# Mutational Study of a Minibinder Against a Clp R Domain-Containing Protein

The target is a Clp R domain-containing protein from the PVC group.

Target sequence: MLGRFTERARKVIALTNEEVYRFNHSYIGTEHILLGLVKEGGGVAVKVLRNLRIDPEKVGTETEKLCQKEPEALPRTKRPYTPRAKKVIEFAVASARGLGHKYVGTEHLLLGLVQVDEGVAARVLARLGVTLDEVRKETLSLLGMDREGPEA

Starting binder sequence: MTLMEVLDEQLAREPDLSDEVKALIRAYFEANAETYDAEEFRADLEEFDAEAPKDPDLRQIMFVLFVQEHTDDYEFHQALLNALSASSSAARSR

A model of the two together, with the target as the first chain:
């Protein structure tokens, strides 16, 4: 019920899988989620990045520098999410719930990505100066929510 | 146990999945059962259960992602995500 993915967030997941195929990887890592997020391009997450003056295309190119295409195409096999990639999804859902949202959007996937502090996506985001506090504040600003509500 | 017996045992442990989602999953694995090793699939499900979150909403999402990990069918994947959304009262959108 509260875990509903938006249409754009579902597109991110689909693009994540396309990136896994593009690199011929046998796993789904944080790098693939980050690539799917920036390639989707139209959601709140990308708007947050742009408002923080982080170019989504640069996020993409920096992420690709850390990805190496594997040399052989695998037949139909399982492609597990890495433990870090599972954490991204868990933090995304937790972030949506903590904000009182009944959906999981691209902004929550971005919040999940910045909360996982190890792995390929974390290295890229840290290199580009993307912080959890900035992403959270900008997300609330874009959605019309008060970041520090005056009422207590 | 057969693949479908393994799957049905698991789906009985997923009471928060809608009948629509379960039916989609059953139909896919029934049509593709010969491509799976039932003992290997059971081991993967046991690993999922050992690591699964306790939150029912998060568990539903993680199980659908587990199914996506083990399948290779874009239209089936989209159908699962749509069916999961339809079971939510927050699914209405403009």
């Amino acid at each position: 019920m509260l875990g509903r993915f938006t249409e754009r967030a579902r597109k991110v997941i689909a693009l994540t899988n396309e990136e896994v195929y593009r690199f011929n990887h046998s796993y789904i890592g944080t790098e693939h989620i980050l690539l799917g997020l920036v390639k989707e391009g139209g959601g709140v997450a990308v708007k947050v990045l742009r408002n923080l003056r982080i170019d989504p295309e640069k996020v993409g190119t920096e992420t690709e520098k850390l990805c190496q295409k594997e040399p052989e195409a695998l037949p139909r096999t399982k492609r597990p999410y890495t433990p870090r990639a599972k954490k991204v999804i868990e933090f995304a859902v937790a972030s949506a719930r903590g904000l009182g949202h009944k959906y999981v959007g691209t902004e929550h996937l971005l919040l999940g990505l910045v909360q996982v502090d190890e792995g390929v996506a974390a290295r890229v985001l840290a290199r580009l100066g993307v912080t959890l506090d900035e992403v959270r504040k900008e997300t609330l600003s874009l959605l019309g929510m008060d970041r520090e509500g005056p009422e207590a | 146990m057969t693949l479908m017996e393994v799957l049905d045992e698991q789906l009985a442990r997923e009471p928060d999945l809608s009948d629509e989602v379960k039916a989609l999953i059953r139909a896919y694995f029934e049509a593709n059962a010969e491509t799976y090793d039932a003992e290997e699939f059971r081991a993967d499900l046991e690993e999922f259960d050992a690591e699964a979150p306790k939150d029912p909403d998060l568990r539903q999402i993680m199980f659908v992602l587990f199914v996506q990990e083990h399948t290779d069918d874009y239209e089936f994947h989209q159908a699962l995500l749509n069916a999961l959304s339809a079971s939510s009262s927050a699914a209405r959108s403009r």

All structures and binding effects described here are predicted by computation, and none has been measured.

Design 1. The starting binder is the first template, the design to be mutated and compared against. D55Y replaces its loop residue Asp55, which forms a salt bridge with target Arg97. Predicted binding is weaker, and the mutation is dropped. The variant cannot be placed reliably on the target, so the lost charge pair is only a possible cause.

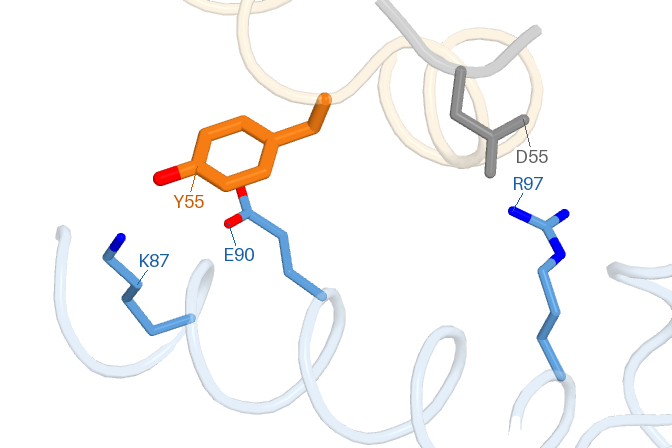
D55Y laid onto the template's pose near target Lys87, Glu90 and Arg97, with the old side chain gray, the new one orange and target residues blue. Only one of the repeated predictions is pictured each time, with dashes for its possible hydrogen bonds; the text counts only contacts that most of the models share.

Design 2. D55W/D57E/Q68G/D72P alters two loop and two helix 4 positions. Binder Asp55 and Asp57 pair with target Arg97, and Asp57 also hydrogen-bonds to the Leu2 backbone. Binder Gln68 grazes target Ile13, while Asp72 hydrogen-bonds to Tyr21 and touches Arg76. Predicted affinity rises sharply, and this becomes the template. In a shifted pose, Trp55 covers target Leu2, Val93, Ala94 and Arg97, Glu57 meets Leu2, and Gly68 and Pro72 make little contact. Burial of nonpolar surface may help, but no single mutation can be credited.

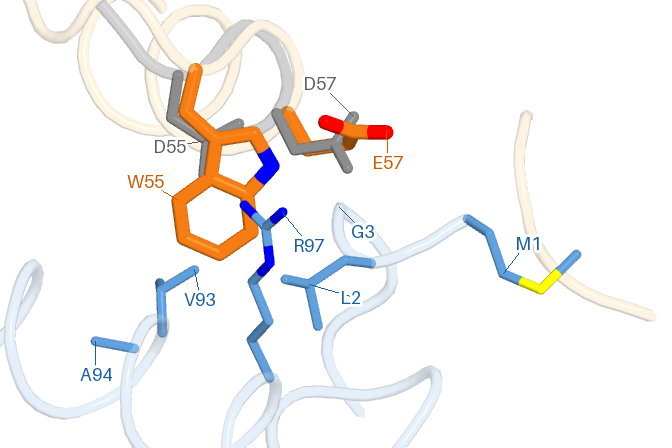
D55W/D57E beside target Met1, Leu2, Gly3, Val93, Ala94 and Arg97.

Design 3. E57R/L58K/S85N/S88A spans helices 4 and 5. Binder Glu57 touches target Leu2, Leu58 touches Glu90 and Val93, Ser85 contacts Arg10 and the Phe5 backbone, and Ser88 meets Arg4. The variant is predicted to bind far worse and is discarded. No dependable pose emerges, though two new positive charges near target Arg97 could be unfavorable.

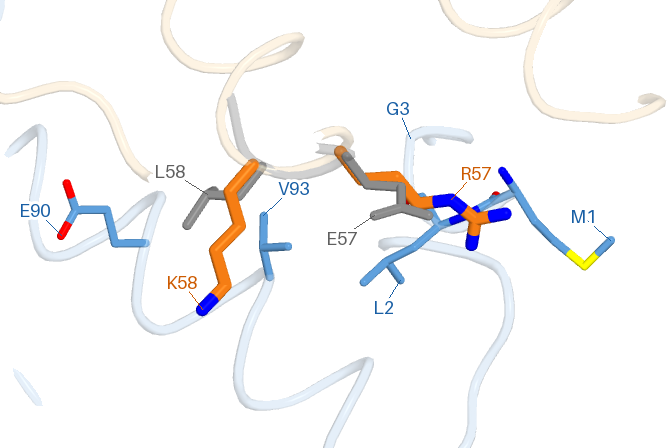
L58K/E57R laid onto the template's pose near target Met1, Leu2, Gly3, Glu90 and Val93.

Design 4. H70Y changes a helix 4 histidine that rests against target Lys78. The result is a much better predicted binder and the next template. Tyr70 keeps that contact, while binder Asp44 gains contact with Lys78, Glu69 forms a salt bridge to it, and Pro72 settles against target Tyr21. The larger ring probably supports the lysine's aliphatic stem, holding its charge near the binder's acids.

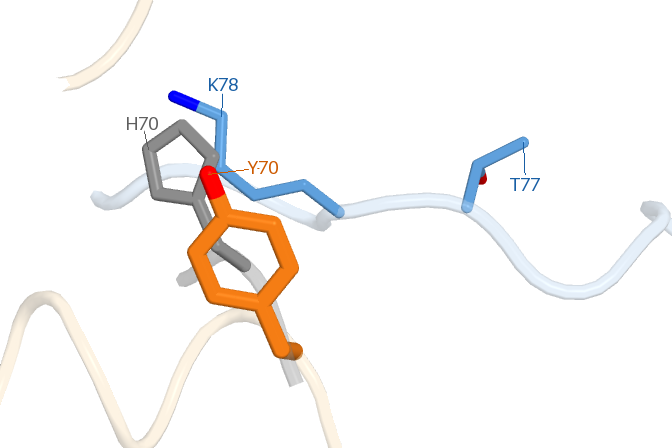
H70Y beside target Thr77 and Lys78.

Design 5. E51D shortens a helix 3 acid that pairs with target Lys86. Predicted affinity is essentially unchanged, and the template stays. Asp51 keeps the salt bridge, presumably because the flexible lysine can reach either acid.

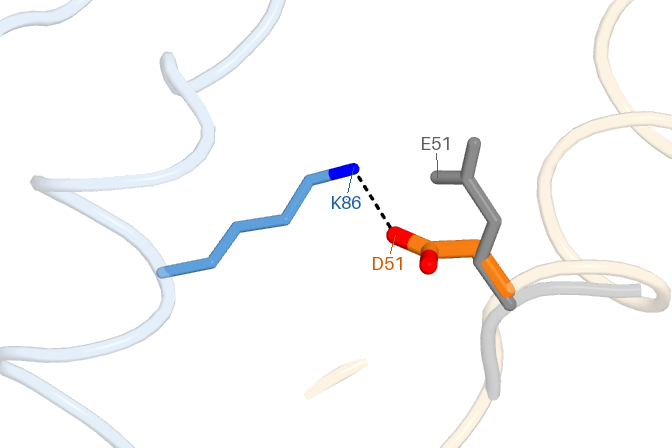
E51D beside target Lys86.

Design 6. E69K/Y74M/H77L/R92K combines one mutation in helix 4 with three in helix 5. Binder Glu69 lies along target residues Lys78 to Tyr81, pairing with Lys78 and hydrogen-bonding to the Arg79 and Tyr81 backbones. Binder Tyr74 touches target Ala14, His77 touches Ala14 and Asn17, and Arg92 touches Met1. Predicted binding is much weaker, so none is kept. Lys69 loses the salt bridge and the Tyr81 contacts, and Leu77 loosens, although Met74 reaches more residues and Lys92 still meets Met1. Charge reversal beside target Lys78 is a plausible contributor.

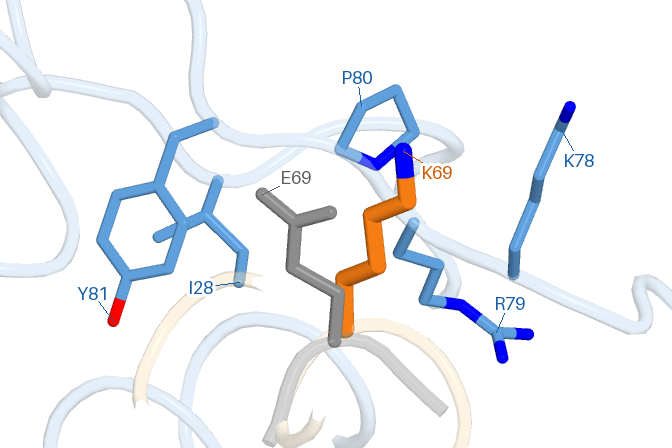
E69K beside target Ile28, Lys78, Arg79, Pro80 and Tyr81.

Design 7. L58Y enlarges the helix 4 leucine lying against target Glu90 and Val93. Predicted affinity falls steeply, and Leu58 is retained. Of those two partners, Tyr58 keeps only Val93. Binder Trp55 also leaves target Leu2, a loss that a new hydrogen bond from binder His77 to Asn17 does not appear to offset. The ring is probably too bulky here.

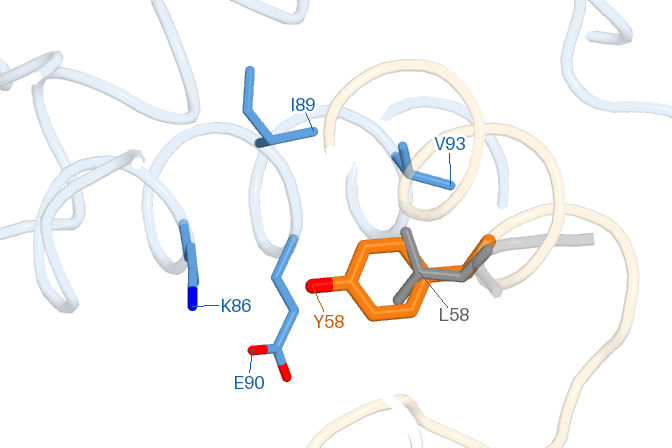
L58Y beside target Lys86, Ile89, Glu90 and Val93.

Design 8. In M62F/L65R/E69D/L84R, three mutations fall in helix 4, where Met62 touches target Lys86 and Ile89, Leu65 touches Tyr81 and Ile89, and Glu69 holds the Lys78 loop. Leu84 in helix 5 only brushes target Gly3. This is a far poorer predicted binder and is set aside. Its placement is uncertain, but Arg65 would put a charge against a nonpolar patch, one of several possible costs.

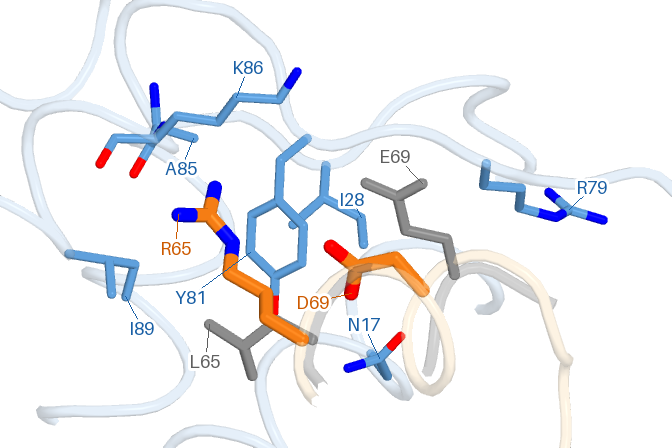
E69D/L65R laid onto the template's pose near target Asn17, Ile28, Arg79, Tyr81, Ala85, Lys86 and Ile89.

Design 9. L84Y/S85N alters neighbors in helix 5: Leu84 skims target Gly3, while Ser85 touches Arg4 and hydrogen-bonds to the Gly3 and Phe5 backbones. The pair is predicted to bind worse and is not adopted. Tyr84 makes only faint contact, Asn85 loses the Gly3 bond, and binder Asn82 leaves target Arg10. Serine may fit better so close to the target's backbone, though its effect is not isolated.

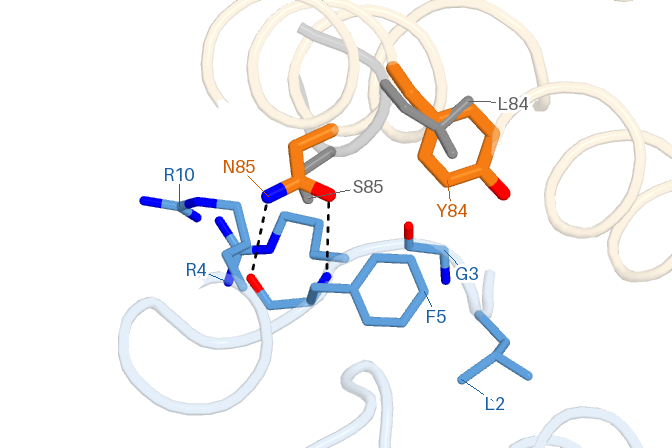
S85N/L84Y beside target Leu2, Gly3, Arg4, Phe5 and Arg10.

Design 10. E69Y/N82A replaces the helix 4 glutamate on the target's Lys78 loop and a helix 5 asparagine touching target Arg10. Predicted binding is far weaker, and the template stands. Tyr69 keeps the Arg79 backbone bond and still touches Tyr81, but loses the salt bridge and the Tyr81 hydrogen bond. Ala82 scarcely reaches Arg10. Binder Glu40 now pairs with Lys78, apparently without making up for these losses.

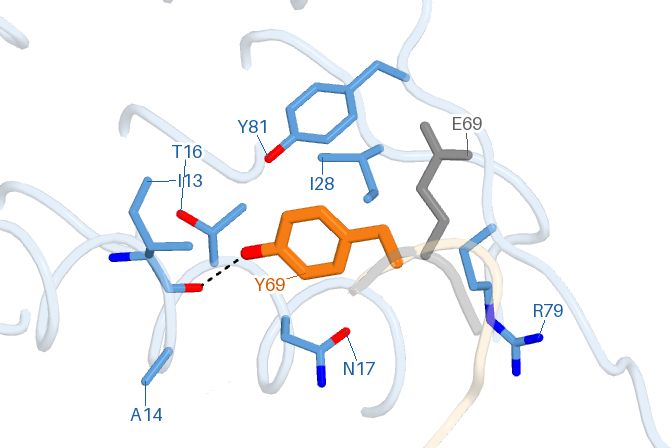
E69Y beside target Ile13, Ala14, Thr16, Asn17, Ile28, Arg79 and Tyr81.

Design 11. E69D alone removes one methylene from the same glutamate, which reaches both target Lys78 and the Tyr81 backbone. Predicted affinity falls sharply, so Glu69 stays. Asp69 retains the Arg79 backbone bond but loses Lys78, Pro80 and the hydrogen bond to Tyr81. Since the charge is preserved, the position appears to need glutamate's reach as well.

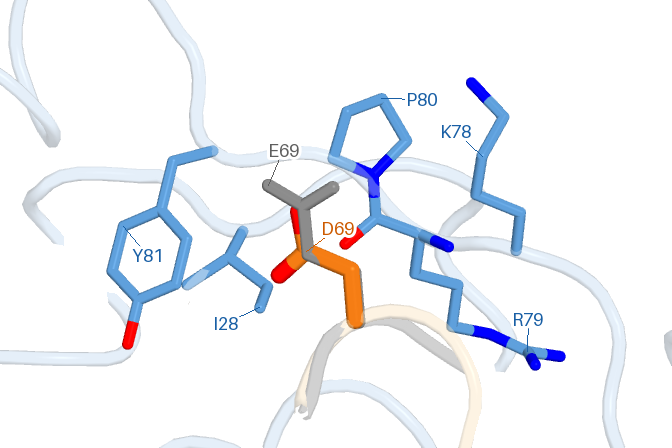
E69D beside target Ile28, Lys78, Arg79, Pro80 and Tyr81.

Design 12. W55D/Y74F changes the loop tryptophan covering target Leu2, Val93 and Arg97, and the helix 5 tyrosine on Ala14. The variant is predicted to bind about equally well, and the template is kept. Binder Asp55 and Glu57 both pair with target Arg97, Glu57 bonds to the Leu2 backbone, and Phe74 moves to Glu18. Salt bridges may substitute for nonpolar contact here, suggesting that Trp55 alone does not explain design 2.

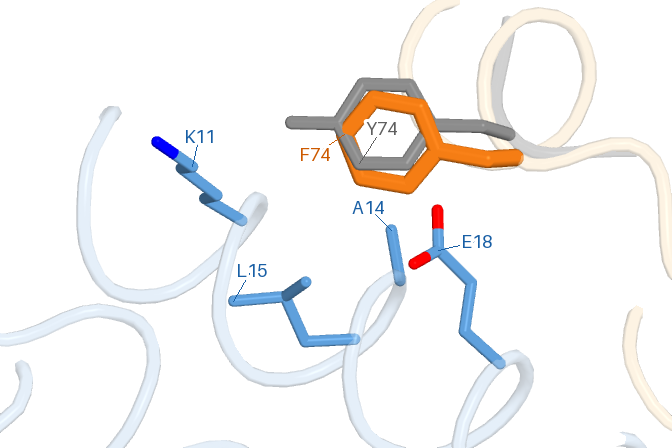
Y74F beside target Lys11, Ala14, Leu15 and Glu18.

Design 13. P72V replaces the loop proline resting on target Tyr21. The design is predicted to bind much worse and is not carried forward. Val72 hardly meets Tyr21, and although binder Ser85 gains a hydrogen bond to target Arg10, Glu69 loses its salt bridge while His77 and Gln78 lose contact with target Asn17 and Arg10, respectively. Proline's rigidity probably helps align the flanking helices.

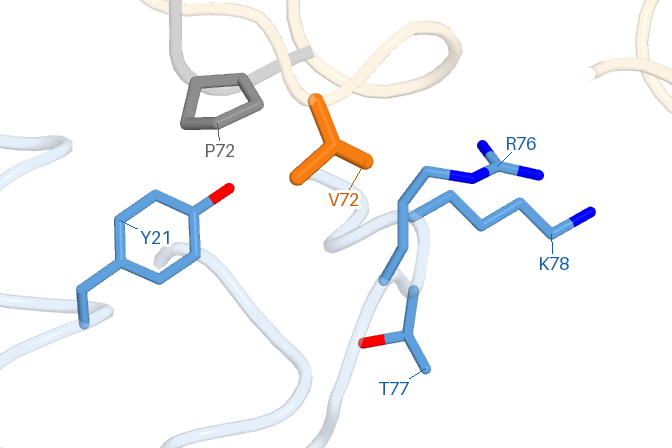
P72V, with the old binder laid onto the new pose, near target Tyr21, Arg76, Thr77 and Lys78.

Design 14. D44K/S89N removes the salt bridge from helix 3 to target Lys78 and the hydrogen bond from helix 5 to target Arg4. A far poorer predicted binder results and is discarded. The pose changes, and neither new residue holds a lasting contact. Repulsion between binder Lys44 and target Lys78 may contribute.

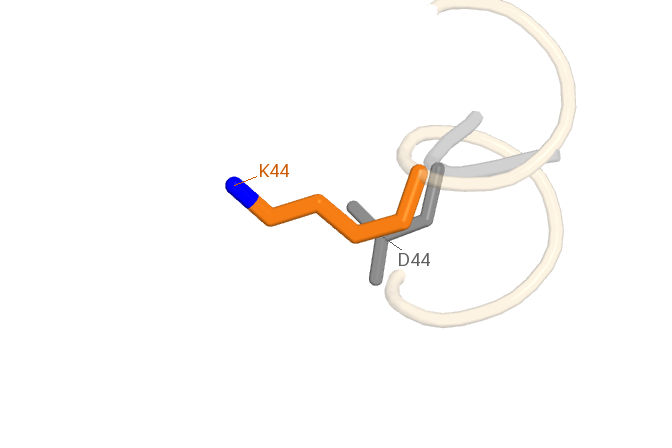
D44K, with the old binder laid onto the new pose and no target residue close enough to draw.

Design 15. E51V/E57L/E69R/Y74M affects helices 3 to 5. Binder Glu51 pairs with target Lys86, Glu57 grazes Met1 and Leu2, Glu69 holds the Lys78 loop, and Tyr74 touches Ala14. Predicted binding is much weaker, leaving the template in place. No trustworthy pose is found, but removing three acids and adding an arginine probably suits this lysine- and arginine-rich surface poorly.

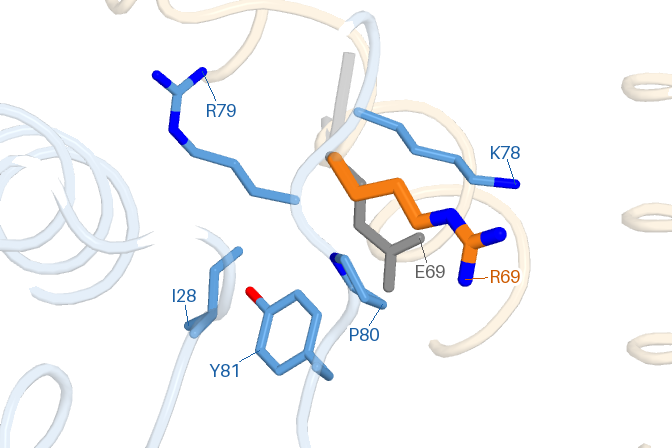
E69R beside target Ile28, Lys78, Arg79, Pro80 and Tyr81.

Design 16. Q78L/L84Y changes two helix 5 residues: Gln78, which touches target Arg10, and Leu84, which brushes Gly3. Predicted binding is stronger, and both mutations are kept. Leu78 spans target Arg10, Lys11 and Ala14, and Tyr84 rests on Gly3. Binder Leu65, Gly68 and Tyr74 gain contacts with target Ile13, Asn17 and Leu15, respectively. Leucine plausibly suits the alanine and the aliphatic stems of the two basic residues, but neither mutation is tested alone.

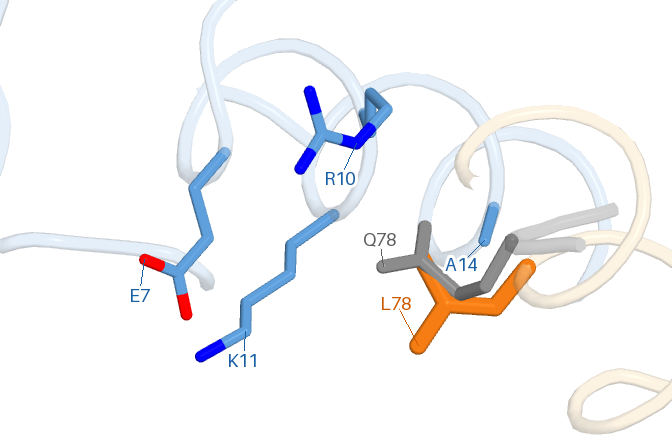
Q78L beside target Glu7, Arg10, Lys11 and Ala14.

Design 16 is the best overall. It carries D55W/D57E/Q68G/H70Y/D72P/Q78L/L84Y, has a confidently modelled interface, and is predicted to bind far better than the starting binder.

Final binder sequence: MTLMEVLDEQLAREPDLSDEVKALIRAYFEANAETYDAEEFRADLEEFDAEAPKWPELRQIMFVLFVGEYTPDYEFHLALLNAYSASSSAARSR

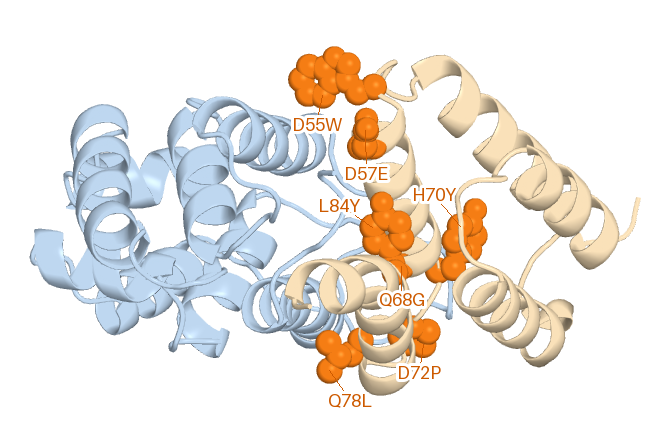
The final complex, with the target pale blue, the binder pale orange and side chains that differ from the start shown as orange spheres.

For this target, the predictions favor surrounding its Lys78 with binder Glu69, Tyr70 and Asp44. Single mutations support glutamate's length at binder position 69, tyrosine at 70, proline at 72 against target Tyr21, and leucine at 58 against target Val93. Less directly, the models favor nonpolar binder residues at 61, 62 and 65 over target Phe5, Tyr81 and Ile89, a serine at 85 beside the target's backbone, and Leu78 with Tyr84. Binder position 51 accepts either acid, and 55 appears to tolerate tryptophan or aspartate. The predictions argue against shortening Glu69, enlarging Leu58 to tyrosine, exchanging Pro72 for valine and, on the evidence of combined mutations, adding positive charge near the target's lysines and arginines.